Designing a nanobody against a DUF3630 domain-containing protein

The target is a DUF3630 domain-containing protein from Gammaproteobacteria, and the sequence used may be a single domain of it.

Target sequence: MSQFDIRPYLVSIHDMDYFEDDAELAADHLNLMLYTIEEHTADNEFWTLERREQLVLEISDMWLREPGLIEAEADELEDYITHLIQRIEQDDQILENDEG

Starting nanobody (VHH), the binder: QVQLVESGGGLVRTGGSLRLSCAASGSISNIFRFKWYRQAPGLQREWIATIYNERLIRYASSVEGRFTGSRENEETVYLYLNNLEPEDTAVYYCEVKLSGESETYWGQGTQVTVSS

Co-folded model of the target and the binder:
């Protein structure tokens, strides 16, 4: 059975050069969101390895399109992720019209 | 196989400070993160801090500002306990998770006792 490994998805400060002087904050905030995904999906049978990878990739991609999120506080980012996880679990019909 | 050893507990007076250590050994090639918990007699285990790396450390609100975590290297973390109060009396536990594994590993704990 394959185990999900978050480490290949974590970003370095250099990966965030787009943010210039804010690159360290951007990397730390994105990585905090990715760590939060792992922490809140690891013990849940709904969250298959494929679903966890998909969510990680979507959050990483959204981060680049929503640079204003760099201004959020750490607890706000954690709350955003945990609420998103809960919403996906409760309403899988919104995400896709197939078995989840 | 992973082994965790907590150390640094002891008896201190109110207002005192301690440094707790957690050292991992064994088959530890890829540690993902460490957590600190504590458990006082008759209470549920309480999360204290999560140490992902040297910059990303998260704290429970009950200890933020008084306790500080740090990661010395890939195998060792500390928890600095400052301005201790009798309510901080507990056995303090370290938990580690390796990358790519769903299971976690726990130490046996270290006793912290704060006298008035």
């Amino acid at each position: 059975m394959s185990q999900f490994d978050i480490r290949p998805y974590l970003v370095s400060i250099h990966d965030m050069d787009y943010f210039e002087d804010d690159a360290e904050l951007a990397a730390d905030h994105l990585n905090l969101m990715l760590y939060t995904i792992e922490e809140h999906t690891a013990d849940n049978e709904f969250w298959t390895l494929e679903r966890r990878e998909q969510l990680v990739l979507e959050i990483s991609d959204m981060w680049l399109r929503e640079p204003g999120l760099i201004e959020a506080e750490a607890d706000e980012l954690e709350d955003y992720i945990t609420h998103l996880i809960q919403r996906i679990e409760q309403d899988d019909q919104i995400l896709e019209n197939d078995e989840g | 196989q992973v082994q965790l050893v907590e150390s640094g507990g002891g008896l201190v007076r109110t207002g005192g400070s301690l440094r707790l250590s957690c050292a991992a050994s064994g088959s530890i090639s890829n540690i993902f993160r460490f957590k600190w918990y504590r458990q006082a007699p008759g209470l549920q285990r309480e999360w204290i801090a999560t140490i992902y790396n040297e910059r990303l450390i998260r704290y429970a609100s009950s200890v933020e500002g008084r306790f500080t975590g740090s990661r010395e290297n890939e195998e060792t973390v500390y928890l600095y306990l400052n301005n201790l109060e009798p309510e901080d009396t507990a056995v303090y536990y370290c938990e580690v998770k390796l990358s790519g594994e769903s299971e976690t590993y726990w130490g046996q704990g270290t006793q912290v006792t704060v006298s008035s």

The site is mostly helical and strongly acidic. It includes the target's E24, D28, E38, E39 and E78, alongside L32, Y35 and the basic R7. Residues are numbered sequentially along each chain, without an antibody numbering scheme.

All structures and binding effects here are model predictions, and none is an experimental finding. Each variant changes the binder and is compared with the incumbent, the best design so far, which at first is the starting nanobody.

1. Problem: Is the R55K variant predicted to be a stronger binder than the incumbent? Solution: No, far weaker. R55 in CDR2 lies against the target's E24 and D28 and forms salt bridges with both. With lysine, the model cannot place the binder reliably. The charge is unchanged, so arginine's reach and broad guanidinium group probably matter for spanning these acids.

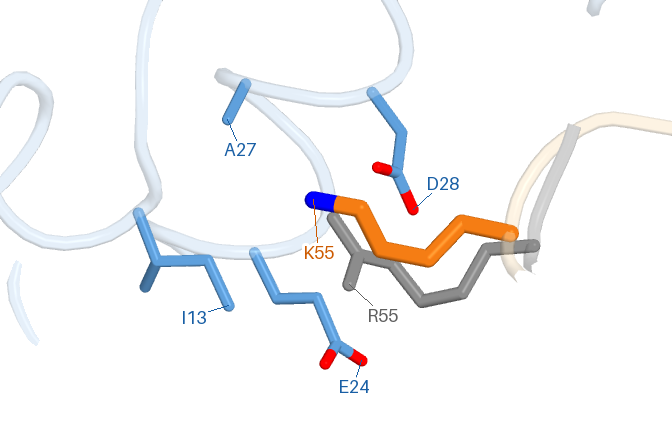
The R55K change near the target's E24 and D28, with the old side chain gray, the new one orange and target residues blue. In every panel, a dashed line is a polar contact in that particular model; the discussion ignores those that don't recur across predictions.

2. Problem: Is Y52V predicted to be better, worse or the same for binding the target? Solution: Much worse. Y52 in CDR2 rests against the target's Y35 and E39, and the valine variant has no dependable binding arrangement. A short, branched side chain probably cannot cover the surface that the ring does.

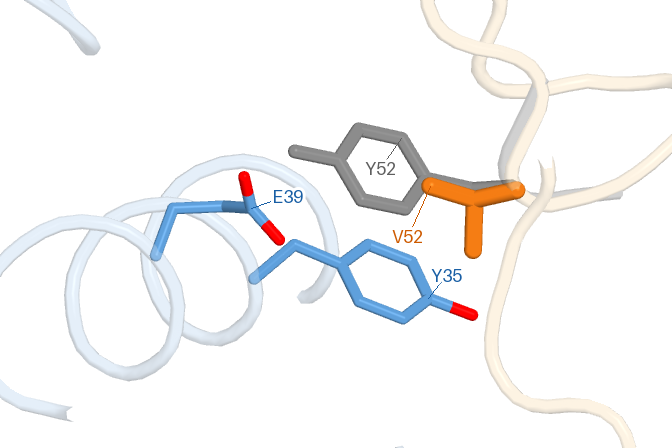
The Y52V change with the target's Y35 and E39.

3. Problem: With N30Q, is the binder predicted to become less sticky toward the target? Solution: No, about equally sticky. N30 in CDR1 touches the target's R7 and hydrogen-bonds to it. The longer glutamine keeps the contact without the hydrogen bond, which suggests that this bond contributes little. The incumbent stays.

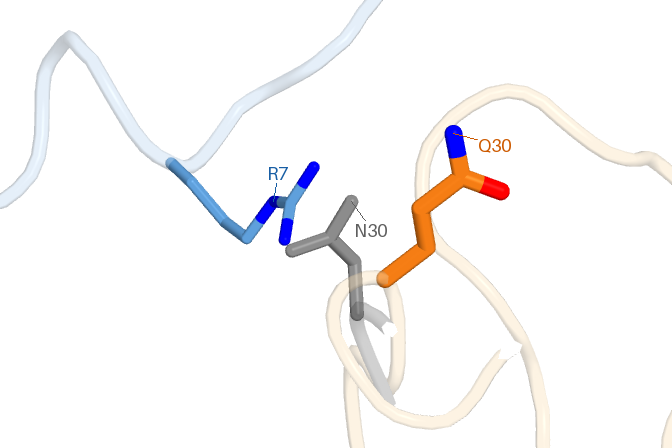
The N30Q change beside the target's R7.

4. Problem: Is predicted binding preserved, improved or reduced following L56F? Solution: Greatly reduced. L56 in CDR2 nestles among the target's D28, N31, L32 and Y35. Phenylalanine is also hydrophobic, yet it yields no convincing complex. Its rigid ring may be too large for the space.

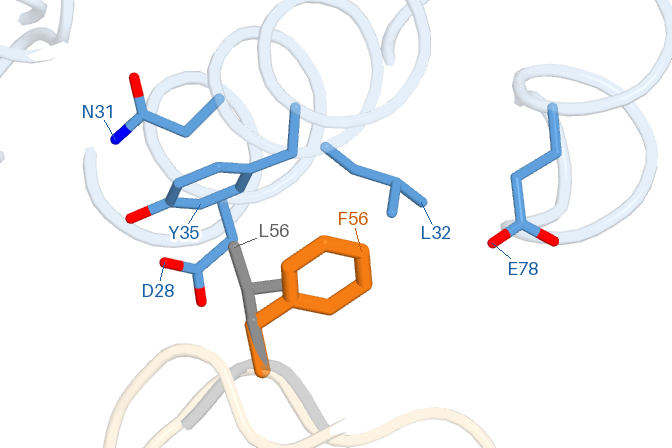
The L56F change among the target's D28, N31, L32 and Y35.

5. Problem: Is L56Y worth making? Solution: Probably not; binding is predicted to fall steeply. The snug fit of leucine against the target's L32 and Y35 gives way to an uncertain placement. Tyrosine's hydroxyl could in principle bond to the target's D28 or N31, but ring bulk again seems the likelier influence.

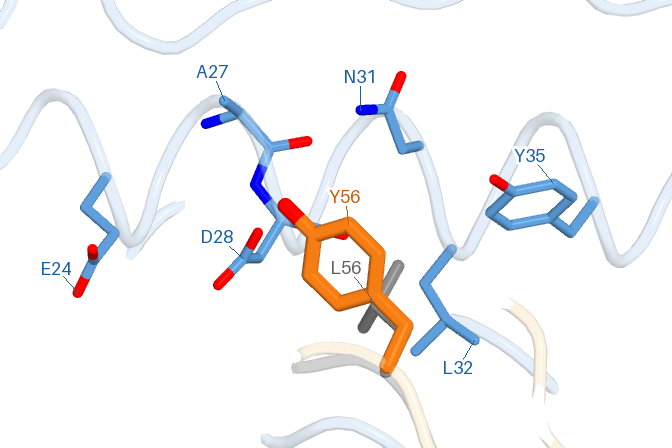
The L56Y change with the target's D28, N31, L32 and Y35.

6. Problem: Is E54K+R58A predicted to bind more strongly than the incumbent? Solution: No, much more weakly. Both positions are in CDR2. E54 has no lasting target contact, whereas R58 leans on the target's L32 and forms a salt bridge with E78. The variant finds no reliable pose. Losing that bridge is a plausible cause, though the two changes cannot be separated.

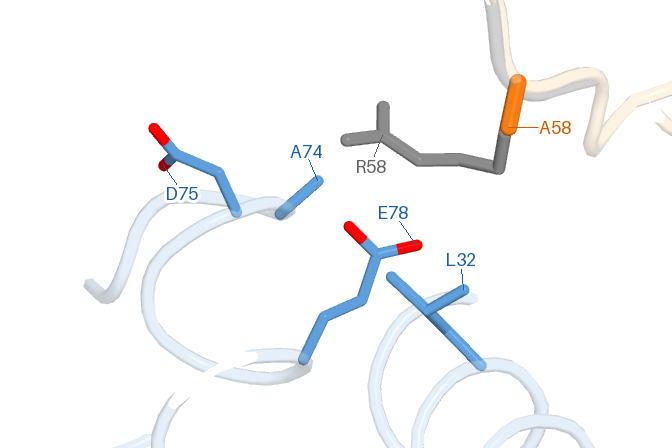
The R58A change near the target's L32, A74, D75 and E78.

7. Problem: Does N30S+R58A make predicted binding better, worse or the same? Solution: Far worse, with no trustworthy pose. Serine shortens the side chain facing the target's R7, and alanine removes the one reaching L32 and E78. R58A is shared with the previous variant, which casts suspicion on it without isolating it.

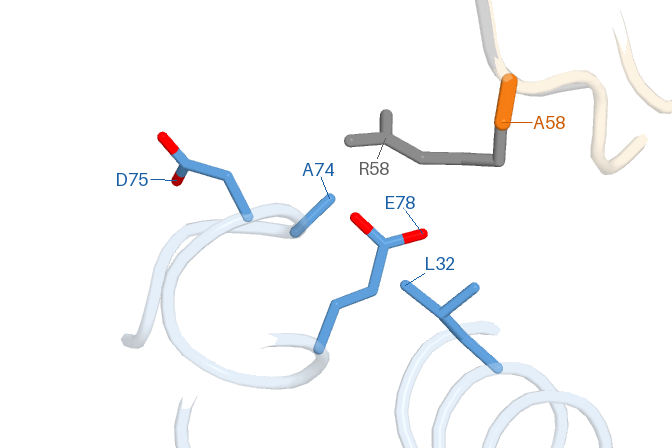
The R58A change of this pair, with the target's L32 and E78.

8. Problem: Is K97R expected to make the binder less sticky? Solution: No, it is predicted to become stickier. K97 in CDR3 forms a salt bridge with the target's E38, while arginine pairs with the neighboring E39 instead. The longer side chain, with more hydrogen-bond donors, may meet this acidic patch at a better angle. K97R is carried forward in the new incumbent.

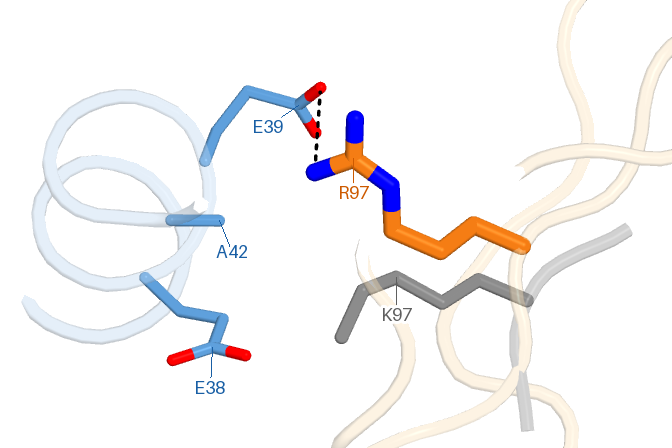
The K97R change with the target's E38, E39 and A42.

9. Problem: Following F32L+L56R, is predicted binding preserved, improved or reduced? Solution: Sharply reduced. The binder's F32 in CDR1 covers the target's I6, Y35 and E38, and L56 sits against the target's L32 and Y35. The variant cannot be placed with confidence. Removing the ring or putting a long, charged side chain into a close-fitting spot could each be responsible.

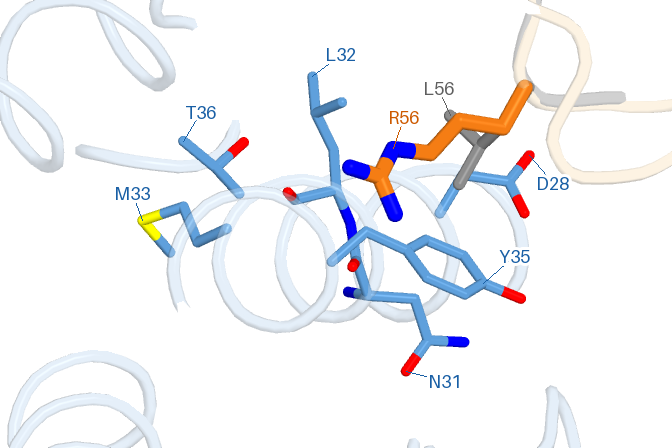
The L56R change near the target's D28, N31, L32 and Y35.

10. Problem: Would F32D be worthwhile? Solution: Probably not; a large loss of binding is predicted. The ring's contacts with the target's I6, Y35 and E38 have no reliable replacement. Aspartate offers little nonpolar surface and brings a negative charge close to the target's E38 and E39, where repulsion is likely.

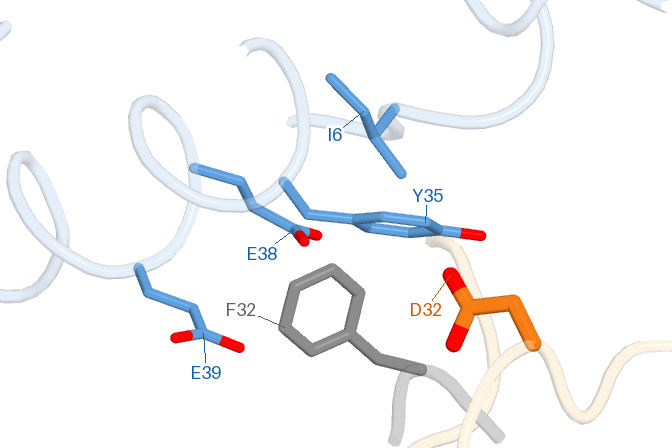
The F32D change with the target's I6, Y35, E38 and E39.

11. Problem: Is the R58F variant a stronger predicted binder than the incumbent? Solution: No, far weaker. R58 now touches the target's L32 and A74 while pairing with E78. Phenylalanine offers nonpolar bulk but no charge, and the pose becomes uncertain. This single change shows that position 58 matters in the model, probably through its salt bridge.

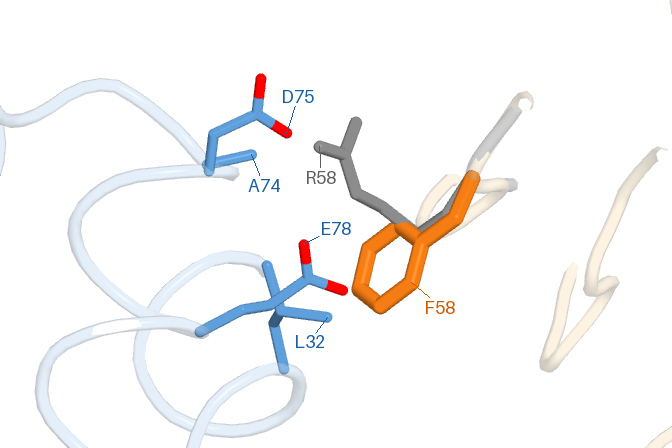
The R58F change near the target's L32, A74, D75 and E78.

12. Problem: Is R33L+R58S predicted to bind better, worse or the same? Solution: Much worse, and no clear binding mode emerges. R33 in CDR1 forms a salt bridge with the target's E39, as R58 does with E78. Neither replacement can pair with an acid. Because position 58 is already sensitive, the separate cost of R33L is unknown.

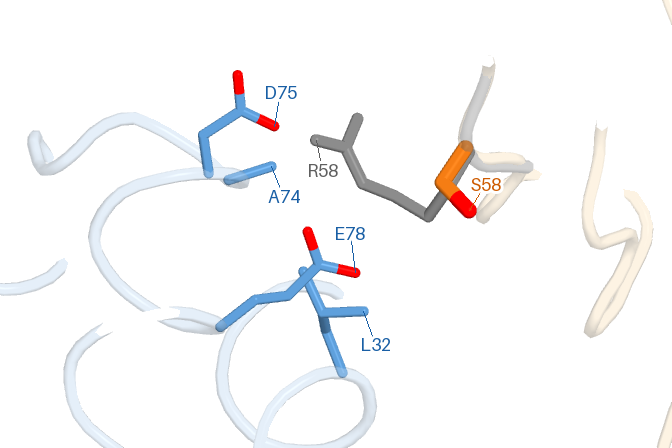
The R58S change with the target's L32, A74, D75 and E78.

13. Problem: With N30M+N53D, does predicted stickiness toward the target drop? Solution: No, it rises. Methionine keeps the contact between position 30 and the target's R7. In CDR2, N53 only grazes the target's Y35, but D53 presses against it and gains a hydrogen bond, as suits a carboxylate beside a tyrosine hydroxyl. The binder's G100 also gains a backbone-to-backbone hydrogen bond with the target's F4. Neither change can be credited alone, and both join the incumbent.

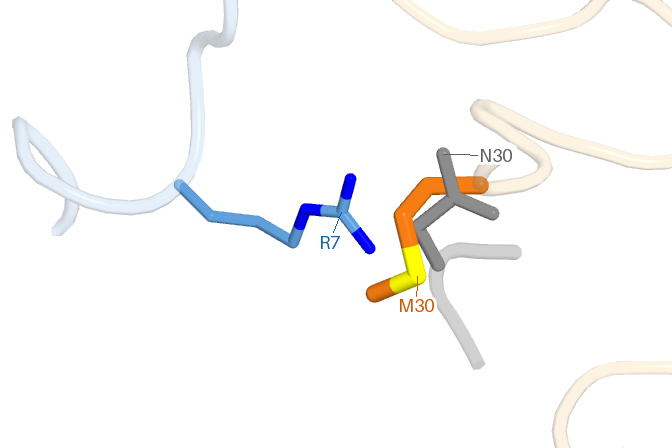
The N30M change beside the target's R7.

14. Problem: On this incumbent, is predicted binding preserved, improved or reduced by F32D? Solution: Again greatly reduced. The binder's F32 now touches the target's E39 as well as I6, Y35 and E38, and aspartate leaves the complex poorly defined. The altered background evidently does not offset trading a ring for an acid among acids.

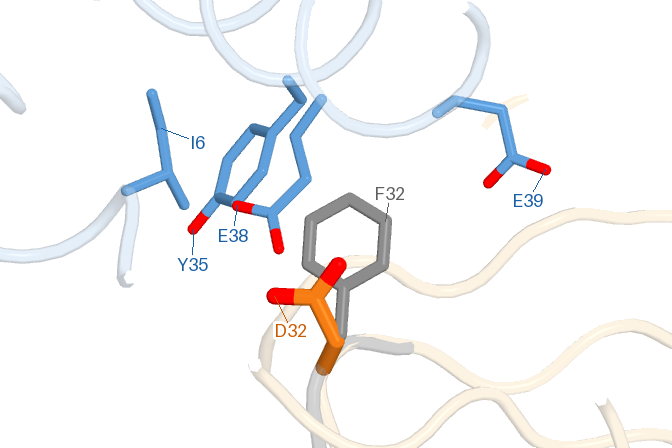
The F32D change among the target's I6, Y35, E38 and E39.

15. Problem: Is L56N worth adopting? Solution: Not for binding; little change is expected. Asparagine keeps leucine's contacts with the target's L32 and Y35, gives up N31, and hydrogen-bonds to the backbone of D28. Elsewhere, the binder's R55 settles against the target's D28 and its S102 against A42, while G100 loses its bond to F4. Asparagine is close to leucine in size, so fit seems to matter more here than hydrophobicity. The incumbent keeps L56.

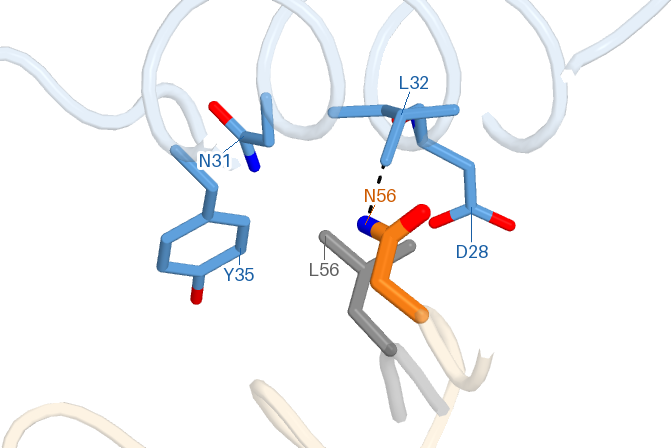
The L56N change with the target's D28, N31, L32 and Y35.

16. Problem: Is F32Y predicted to give a stronger binder than the incumbent? Solution: No, a weaker one. Tyrosine still meets the target's Y35 and E38 and hydrogen-bonds to E39, but it loses I6. The binder's S29 backbone gains a bond to the target's R7 and its S99 touches D5, while D53 no longer presses against Y35. Accommodating the hydroxyl may cost more in close packing than the new bonds return.

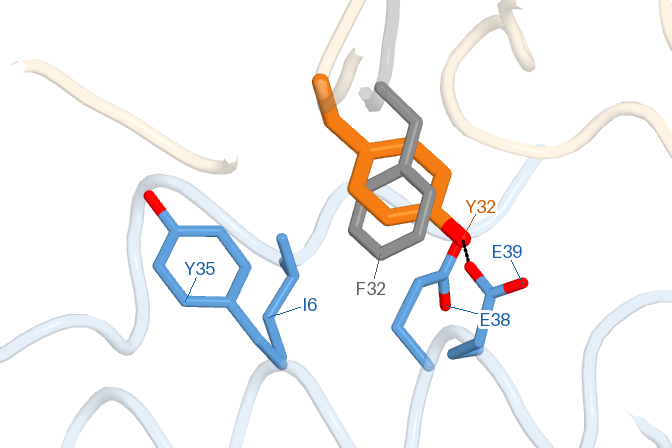
The F32Y change with the target's I6, Y35, E38 and E39.

17. Problem: Is R97F+S99F better, worse or the same for predicted binding? Solution: About the same, but in a different pose. In the incumbent's CDR3, R97 bonds to the side chain and backbone of the target's E39, and S99 hydrogen-bonds to R7. In the variant, F97 meets the target's M62 and R65, and F99 meets Q54, L55, E58, I94 and L95. With these rings on another surface, the tie says little about their fit at the original site. The incumbent stays.

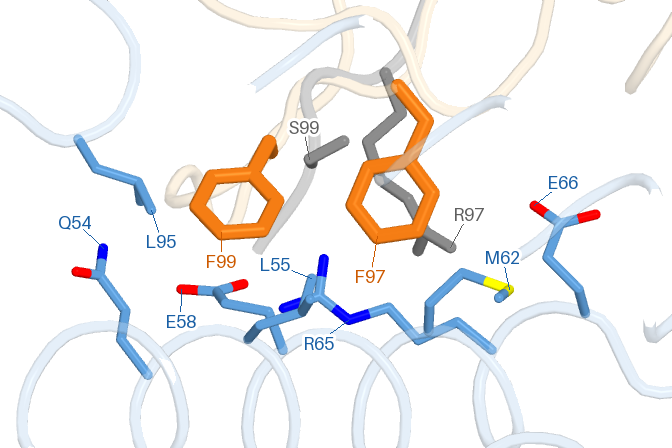
The R97F+S99F changes with the target's Q54, L55, E58, M62, R65 and L95.

18. Problem: Does Y52G leave the binder less sticky in the prediction? Solution: Yes, far less sticky. Y52 lies against the target's Y35, and without its side chain no dependable pose is found. Glycine may also loosen the loop, but together with the valine result, this points to a need for the ring's broad surface.

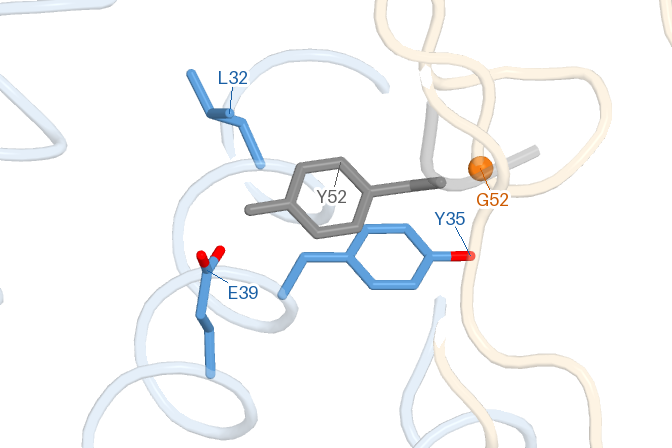
The Y52G change near the target's L32, Y35 and E39.

19. Problem: Is predicted binding preserved, improved or reduced following S99W? Solution: Improved. Serine's hydrogen bond to the target's R7 gives way to an indole ring lying against R7, Y35 and E38. The binder's S102 gains a hydrogen bond to the target's D43. Lost are the binder's F32 contact with I6, its K35 salt bridge with E39 and its G100 bond to F4. The broad ring, well suited to arginine and tyrosine neighbors, apparently outweighs these losses. S99W is kept.

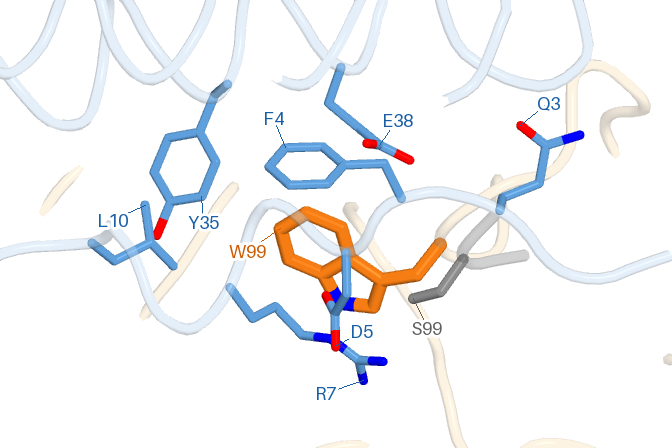
The S99W change with the target's R7, Y35 and E38.

The best design overall carries N30M+N53D+K97R+S99W. It is predicted to bind far better than the starting nanobody, with a confidently modelled interface.

Final sequence: QVQLVESGGGLVRTGGSLRLSCAASGSISMIFRFKWYRQAPGLQREWIATIYDERLIRYASSVEGRFTGSRENEETVYLYLNNLEPEDTAVYYCEVRLWGESETYWGQGTQVTVSS

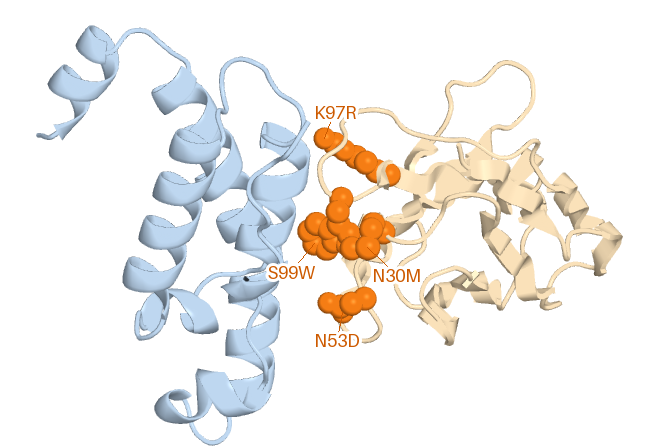
The final complex, with the target pale blue, the binder pale orange and side chains that differ from the start shown as orange spheres.

For this target, the predictions favor arginines facing the acids. In the final design, the binder's R55 pairs with the target's E24 and D28, R58 with D75 and E78, and both R33 and R97 with E39. Arginine outperforms lysine at 55 and 97. Every variant that replaces R58 fares badly, while R33 is never tested alone.

Around the target's Y35, the predictions favor rings at binder positions 32, 52 and 99: phenylalanine, tyrosine and tryptophan, respectively. Position 56 suits a compact side chain, either leucine or asparagine. D53 adds a hydrogen bond to the target's Y35, although its benefit is seen only together with M30, at a position that appears fairly tolerant.

The predictions argue against rings at binder position 56, small side chains at 52, aspartate or tyrosine at 32, lysine at 55 and the loss of arginine at 58. They favor preserving the salt bridges while covering the target's Y35 with side chains that fit closely.